Target, a mobilization protein from Iodobacter (possibly one domain of it): MSGIDKRIEELELRLKQAKALKNKQEAQKRAALAKIERAKETRKKILAGSLMLHLMAQEGEEGAKWKHALGRRLDEWLTRADDRELFNMQPLSEKTNEEKQNSNQPSLI

Starting nanobody: QVQLVETGGGLVQPGGSLRLSCTASGFDSGYYLRTWYRQAPGKQRELVAVIDDAFDLANYTDSVRGRFTISRDNTKNMVYLQMNSLKPEDTAVYYCNVYSGDSWGQGTQVTVSS

Predicted starting complex, target first:
């Protein structure tokens, strides 16, 4: 093997290693940004839920109206048995559960 | 068929305590806002306390806050009203229901008198 051929192999290896490092760094940046975005989405859900609980906890007729409205909507929204149990609700019947799941209810958390 | 049965009323002296119970049947499964109402002679029925099924958030009218406690036992479909430090102004027939419910029981009489 000539000295030039050996040098070409060394440069190709260094280029391959540099490309691998660049790809690793880009993947790390994407993972970090995805983590930040997931945290923002979780915080938005918590803040929205906190507002709804605040409205429900109001005294008088306004609080009773919010308790009624939100609670009925939550009953209509939740389909998974473990989610419903969390809120002291009976699991759906088999027919009703299938109908709600076919509406493509998104994951809540 | 919805049925509501209130029990636990009686005659007590001022400062006394009573615990009211509500047995409810005939409701479909799901979410309800559980309520206690009272009606004094010559007055309109008024809301006393509420508690919701999902979060157990309890609210009270001003005149009973700190003295009355609403609670429920979901496994037995029971709702309770613990009444402490009773006053003559608390004298009324007490009714349980769900928010916006159209069916009423006979109620239970609470009389606070020396």
């Amino acid at each position: 093997m000539s000295g030039i051929d050996k040098r070409i192999e060394e440069l190709e290896l260094r280029l391959k290693q540099a490309k691998a490092l660049k790809n690793k760094q880009e993947a790390q940046k994407r993972a970090a940004l995805a983590k930040i975005e997931r945290a923002k989405e979780t915080r938005k859900k918590i803040l929205a839920g906190s507002l709804m609980l605040h409205l429900m906890a109001q005294e008088g007729e306004e609080g009773a109206k919010w308790k009624h409205a939100l609670g009925r909507r939550l009953d209509e929204w939740l389909t998974r048995a473990d989610d419903r149990e969390l809120f002291n609700m009976q699991p759906l019947s088999e027919k009703t559960n299938e109908e709600k799941q076919n509406s493509n209810q998104p994951s809540l958390i | 068929q919805v049925q509501l049965v209130e029990t636990g009323g009686g005659l007590v002296q001022p400062g006394g305590s009573l615990r009211l119970s509500c047995t409810a049947s005939g409701f479909d499964s799901g979410y309800y806002l559980r309520t206690w109402y009272r009606q004094a002679p010559g007055k309109q029925r008024e809301l006393v306390a509420v508690i919701d099924d999902a979060f157990d958030l309890a609210n009270y009218t001003d005149s009973v806050r700190g003295r009355f406690t609403i609670s429920r036992d979901n496994t037995k479909n029971m709702v309770y009203l613990q009444m402490n430090s009773l006053k003559p102004e608390d004298t009324a027939v007490y009714y349980c229901n769900v928010y916006s419910g159209d069916s009423w029981g006979q109620g239970t009489q609470v009389t606070v008198s020396s």

The target site is mostly helical, running from M52 to D75, with F87, N88 and M89 alongside. Numbering is sequential along each chain, and substitutions always refer to the binder. All structures and outcomes here are computed predictions, with no experiment behind them.

## Design 1

What do Y31Q, D56Y and Y99N do? Y31 hydrogen-bonds to target K67 and D75, D56 grazes target N88, and Y99 touches target E61, A64 and H68.

They rank far worse than the start. No reliable pose emerges, perhaps because small amides cannot replace two broad rings.

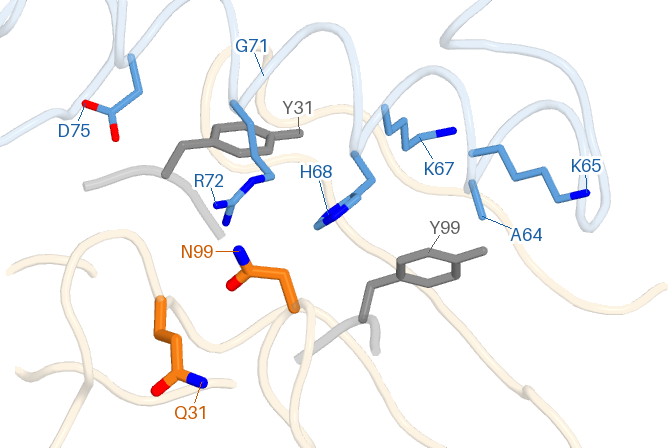
Y31Q and Y99N overlaid on the earlier pose near target K67, H68 and D75, with old side chains gray, new ones orange and target residues blue. In every panel, a dashed line is a polar contact in that particular model; the text goes by what most predictions agree on, which may be fewer bonds.

## Design 2

How do V50A, D53I and G101R fare? V50 rests against target K67, D53's backbone hydrogen-bonds to target N88, and G101 has no steady partner.

The calculation favors them, and all three carry forward into the running best. A50 only brushes target A64, I53 keeps the backbone bond, and R101 stays free. Binder N59 trades its bond to target Q58 for one to G60, which binder Y60 also bonds, while Y99 gains target K65. The smaller A50 may allow closer seating, but no substitution is isolated.

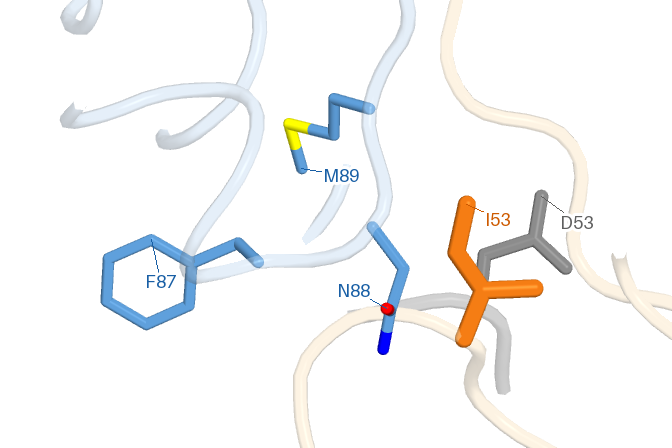
D53I beside target F87, N88 and M89.

## Design 3

What follows from D52T, A54G, F55L and S100K? In CDR2, D52 touches target M56 and K67, A54 meets F87, and F55 nestles among M52, L53, M56, L74 and F87. S100 skims target H68.

The design is far inferior by the score. Its placement is uncertain; smaller side chains may underfill the hydrophobic patch.

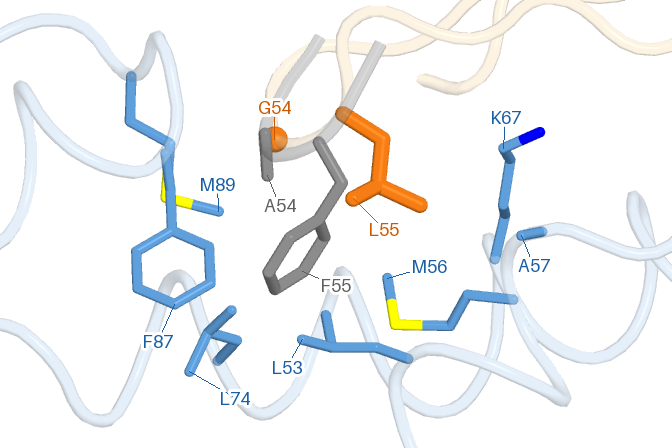
F55L and A54G near target M56, L74 and F87.

## Design 4

What about I51Q, A54Y and L57I? I51 has no steady contact, while A54 touches target F87 and L57 touches target M56.

These rank far below the running best. Y54 reaches target G71, D75, F87 and M89, and I57 spreads over L53, M56, A57 and K67, but binder Y31 loses target D75. Position 51 usually faces a nanobody's core, so glutamine might unsettle the loop.

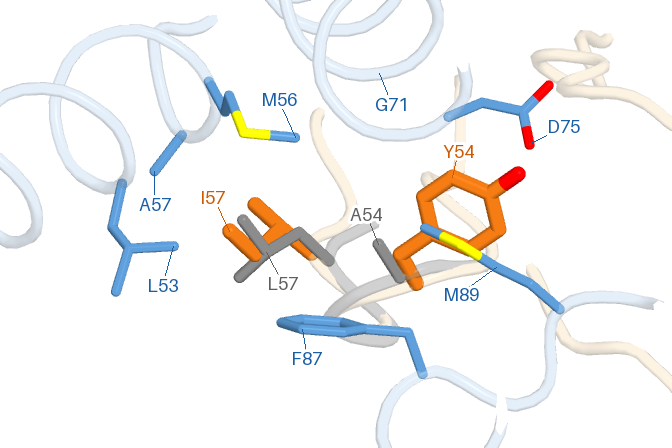
A54Y and L57I with target M56, D75 and F87.

## Design 5

How does the binder take Y31F, F55D, D56G and Y99P? Y31 bonds to target K67 and D75, F55 occupies the hydrophobic patch, D56 grazes N88, and Y99 covers A64, K65 and H68.

The set is predicted to be very damaging, leaving no dependable pose. Burying aspartate is probably costly, and proline may distort CDR3.

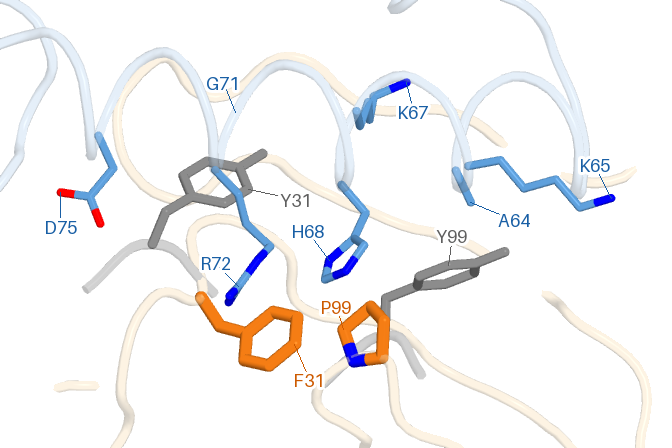
Y31F and Y99P on the earlier pose, near target K67, H68 and D75.

## Design 6

Where do I53V, F55L, Y99S and S100H lead? I53 bonds to target N88, F55 sits in the patch, and Y99 and S100 border target H68.

They rank much worse. The model cannot settle the complex, plausibly because both aromatic contacts shrink.

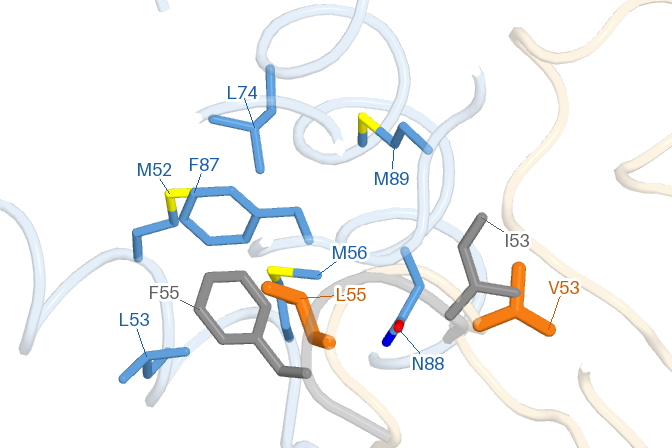
F55L and I53V on the earlier pose, by target M56, F87 and N88.

## Design 7

What is the effect of S29A, G30P, A54Y and L57D? The original residues touch target Q90, D75 (faintly), F87 and M56, respectively.

The calculation strongly disfavors this design and finds no convincing pose. Proline may constrain CDR1, and aspartate seems a poor neighbor for methionine.

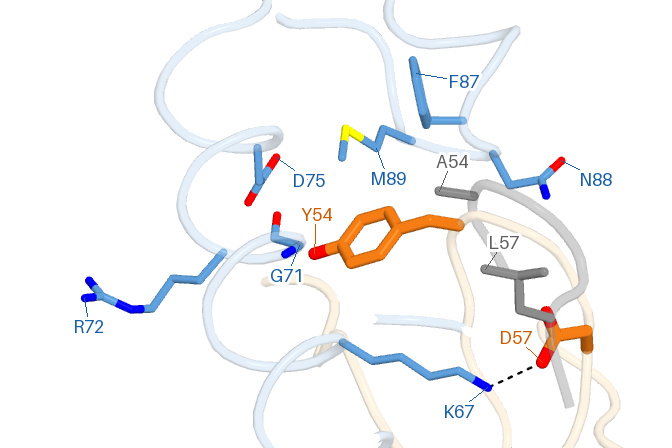
A54Y and L57D with target K67, G71 and F87.

## Design 8

And G30A, D52V and Y99R? G30 brushes target D75, D52 meets M56 and K67, and Y99 lies over A64, K65 and H68.

By the score, they are markedly inferior. With the pose unresolved, one guess is that losing an acid and adding arginine suits this lysine-rich helix badly.

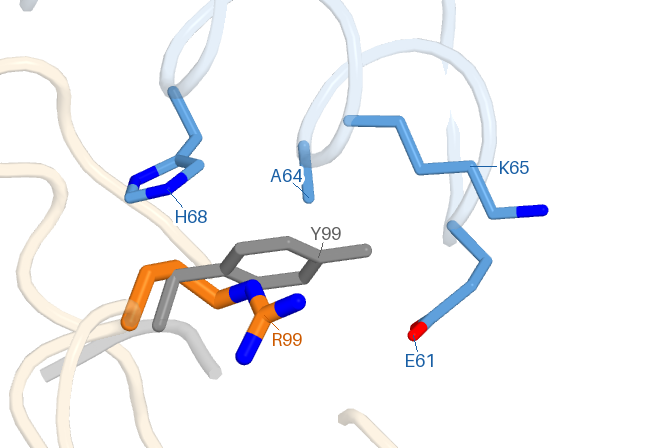
Y99R on the earlier pose, near target E61, K65 and H68.

## Design 9

What comes of L33E, I53L and Y99K? L33 and Y99 share target A64 and H68, L33 also meets K67, and I53 bonds to N88.

This design ranks worse. K99 forms a salt bridge with target E61, L53 keeps the backbone bond, and E33 retains only K67. Binder Y32 takes over target G71 and R72 from Y31. The new charge pair apparently cannot offset lost nonpolar packing.

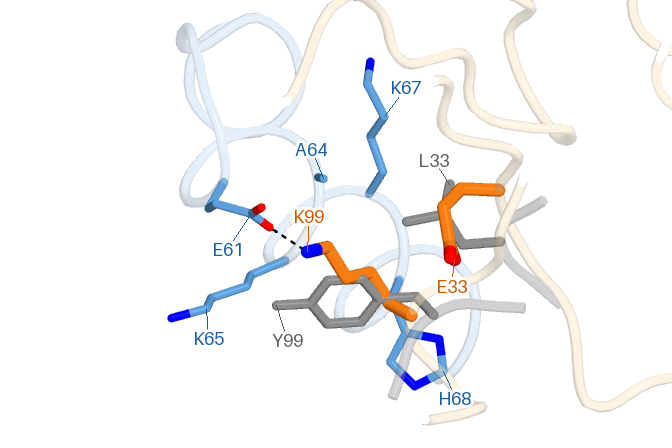
Y99K and L33E with target E61, A64 and K67.

## Design 10

How do L33Y, F55Y and Y99H compare? L33 and Y99 lie against target A64 and H68, and F55 against the patch.

They are heavily disfavored, and no clear pose results. Position 33 may lack room for a ring, or the patch may resist a hydroxyl.

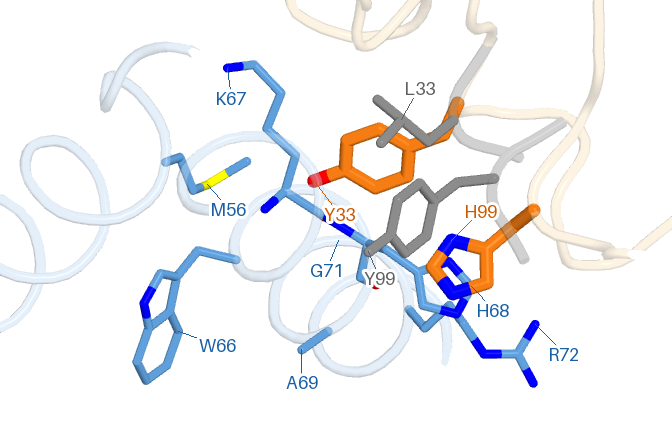
Y99H and L33Y on the earlier pose, beside target K67 and H68.

## Design 11

What happens with D28T, F55D and R101S? D28 grazes target Q90, F55 fills the patch, and R101 has no regular partner.

The prediction is severe damage, with no trustworthy pose. Since the other positions hardly touch the target, a charge replacing F55 is the likeliest cause.

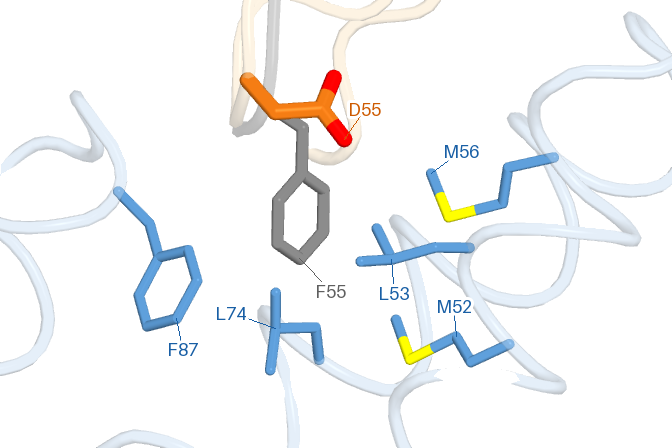
F55D on the earlier pose, among target M52, L53, M56, L74 and F87.

## Design 12

How do Y31R, L33N, I53V and S100G rank? Y31 bonds to target K67 and D75, L33 covers A64, K67 and H68, I53 bonds to N88, and S100 skims H68.

They are inferior by the score. R31 barely reaches target D75, N33 keeps only K67, G100 loses touch, and V53 retains N88. Binder D52 gains a salt bridge to target K67, but thinner helix coverage probably outweighs it.

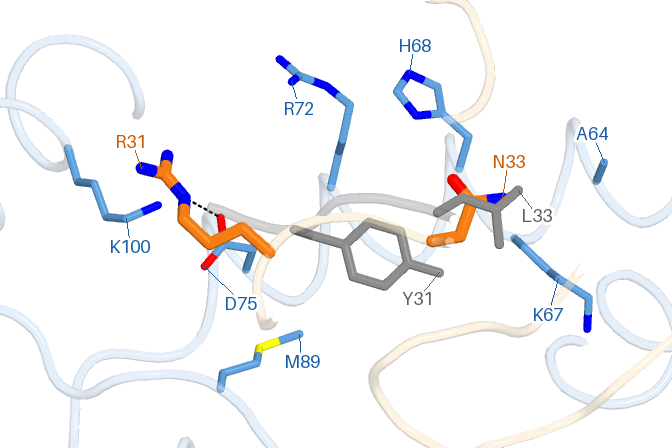
Y31R and L33N near target K67, H68 and D75.

## Design 13

What do Y31S, L57I and Y99R bring? Y31 touches target G71, R72 and D75, L57 meets M56, and Y99 covers A64, K65 and H68.

The design ranks far worse and cannot be placed reliably. Losing both tyrosines may leave too little against the helix.

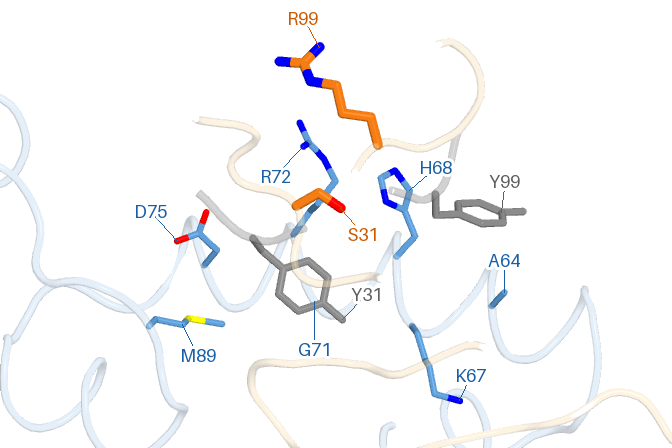
Y31S and Y99R on the earlier pose, by target A64, H68 and D75.

## Design 14

What about Y31F, F55G and L57I? Y31 hydrogen-bonds to target K67's backbone, while F55 and L57 share target M56.

These are predicted to be highly damaging, and the pose is doubtful. Glycine presumably leaves the patch empty.

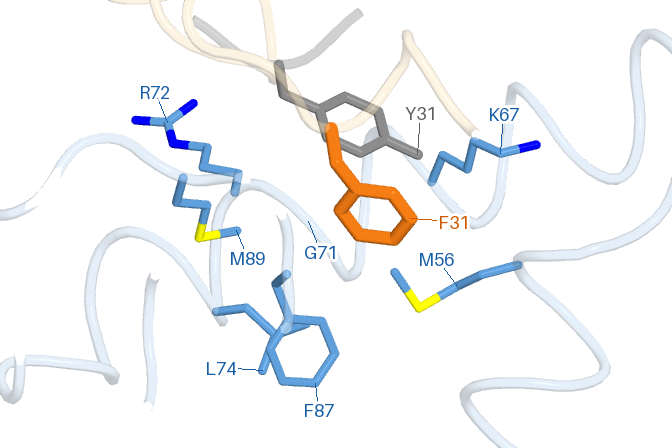
Y31F with target K67, G71 and R72.

## Design 15

How do D28E, G30N, Y31R and A50V fare? D28, G30 and A50 lightly touch target Q90, D75 and A64, respectively; Y31 bonds to K67 and D75.

The calculation strongly disfavors them. Without a credible pose, contacts cannot separate the CDR1 changes from the restored valine.

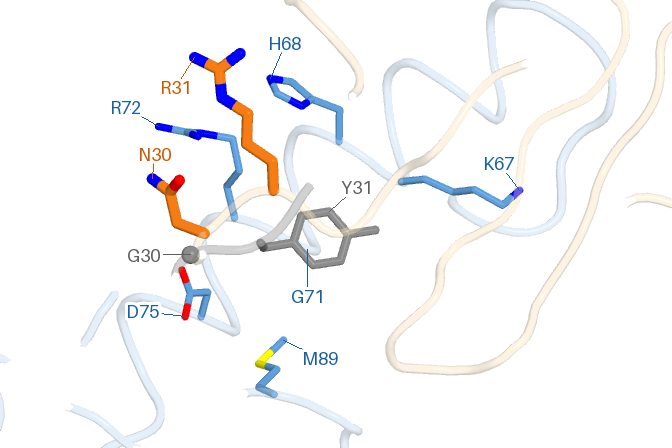
Y31R and G30N on the earlier pose, near target R72 and D75.

## Design 16

What results from Y31F, F55D, L57K and Y99G? Y31 and Y99 lie along the target helix bearing H68, and F55 and L57 meet target M56.

The score puts this far below the running best. No firm pose appears, possibly because two charges now face a greasy surface.

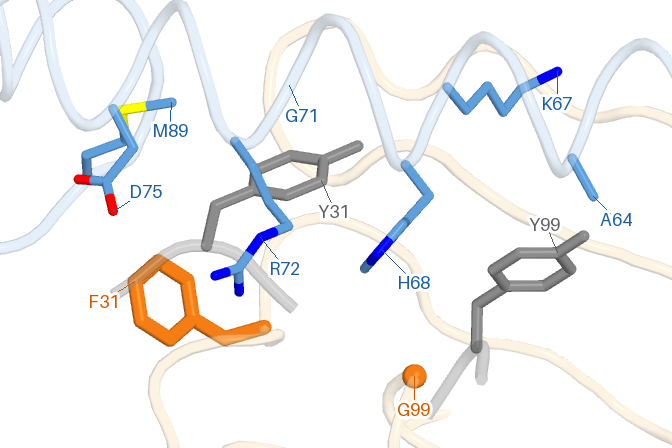
Y31F and Y99G on the earlier pose, by target A64, H68 and G71.

## Design 17

What do D28Y, R34M, A54Y and L57I do? D28 grazes target Q90, R34 has no steady contact, A54 touches F87, and L57 touches M56.

They are predicted to be advantageous and become the running best. The pose shifts: Y54 contacts target M56, G71, L74, F87 and M89 and hydrogen-bonds to the K67 and G71 backbones. I57 lies on target L53, M56 and A57, its backbone bonding to K67. Binder Y32 replaces Y31 on target G71 and R72.

Fuller packing may explain the gain, yet design 4 shares A54Y and L57I. Either I51Q hurts there, or Y28 and M34 help here despite lacking steady target contacts.

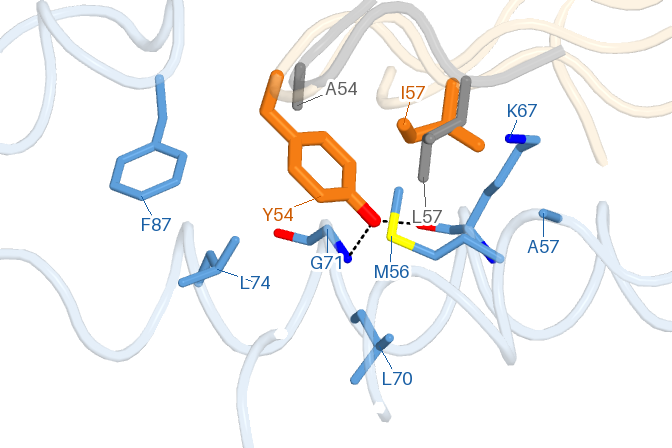
A54Y and L57I with target M56, K67, G71 and F87.

## The resulting binder

Design 17 is best overall, combining V50A, D53I and G101R with D28Y, R34M, A54Y and L57I. It ranks far above the start, with a moderately confident predicted interface.

Final sequence: QVQLVETGGGLVQPGGSLRLSCTASGFYSGYYLMTWYRQAPGKQRELVAAIDIYFDIANYTDSVRGRFTISRDNTKNMVYLQMNSLKPEDTAVYYCNVYSRDSWGQGTQVTVSS

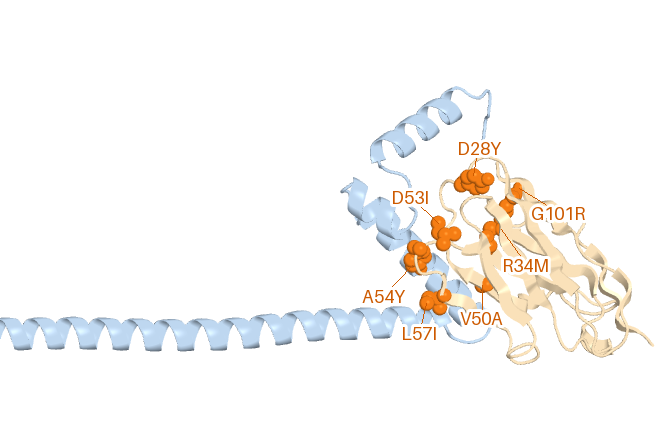
The final complex, target pale blue and binder pale orange, with side chains that differ from the start as orange spheres.

The predictions favor large, uncharged CDR2 side chains on the target's patch of M52, L53, M56, L74 and F87: phenylalanine at 55 and, in the right surroundings, tyrosine at 54 and isoleucine at 57. Along the target helix from A64 to D75, they favor tyrosines at binder 32 and 99 and leucine at 33. Binder D52 pairs with target K67, Y37 bonds to E61, N59 and Y60 bond to G60, and position 53 holds N88 through its backbone.

They disfavor charges at 55 or 57 and polar replacements for L33. Every design replacing Y31, F55 or Y99 ranks worse, although always alongside other substitutions. A new salt bridge in exchange for packing also appears to be a poor trade.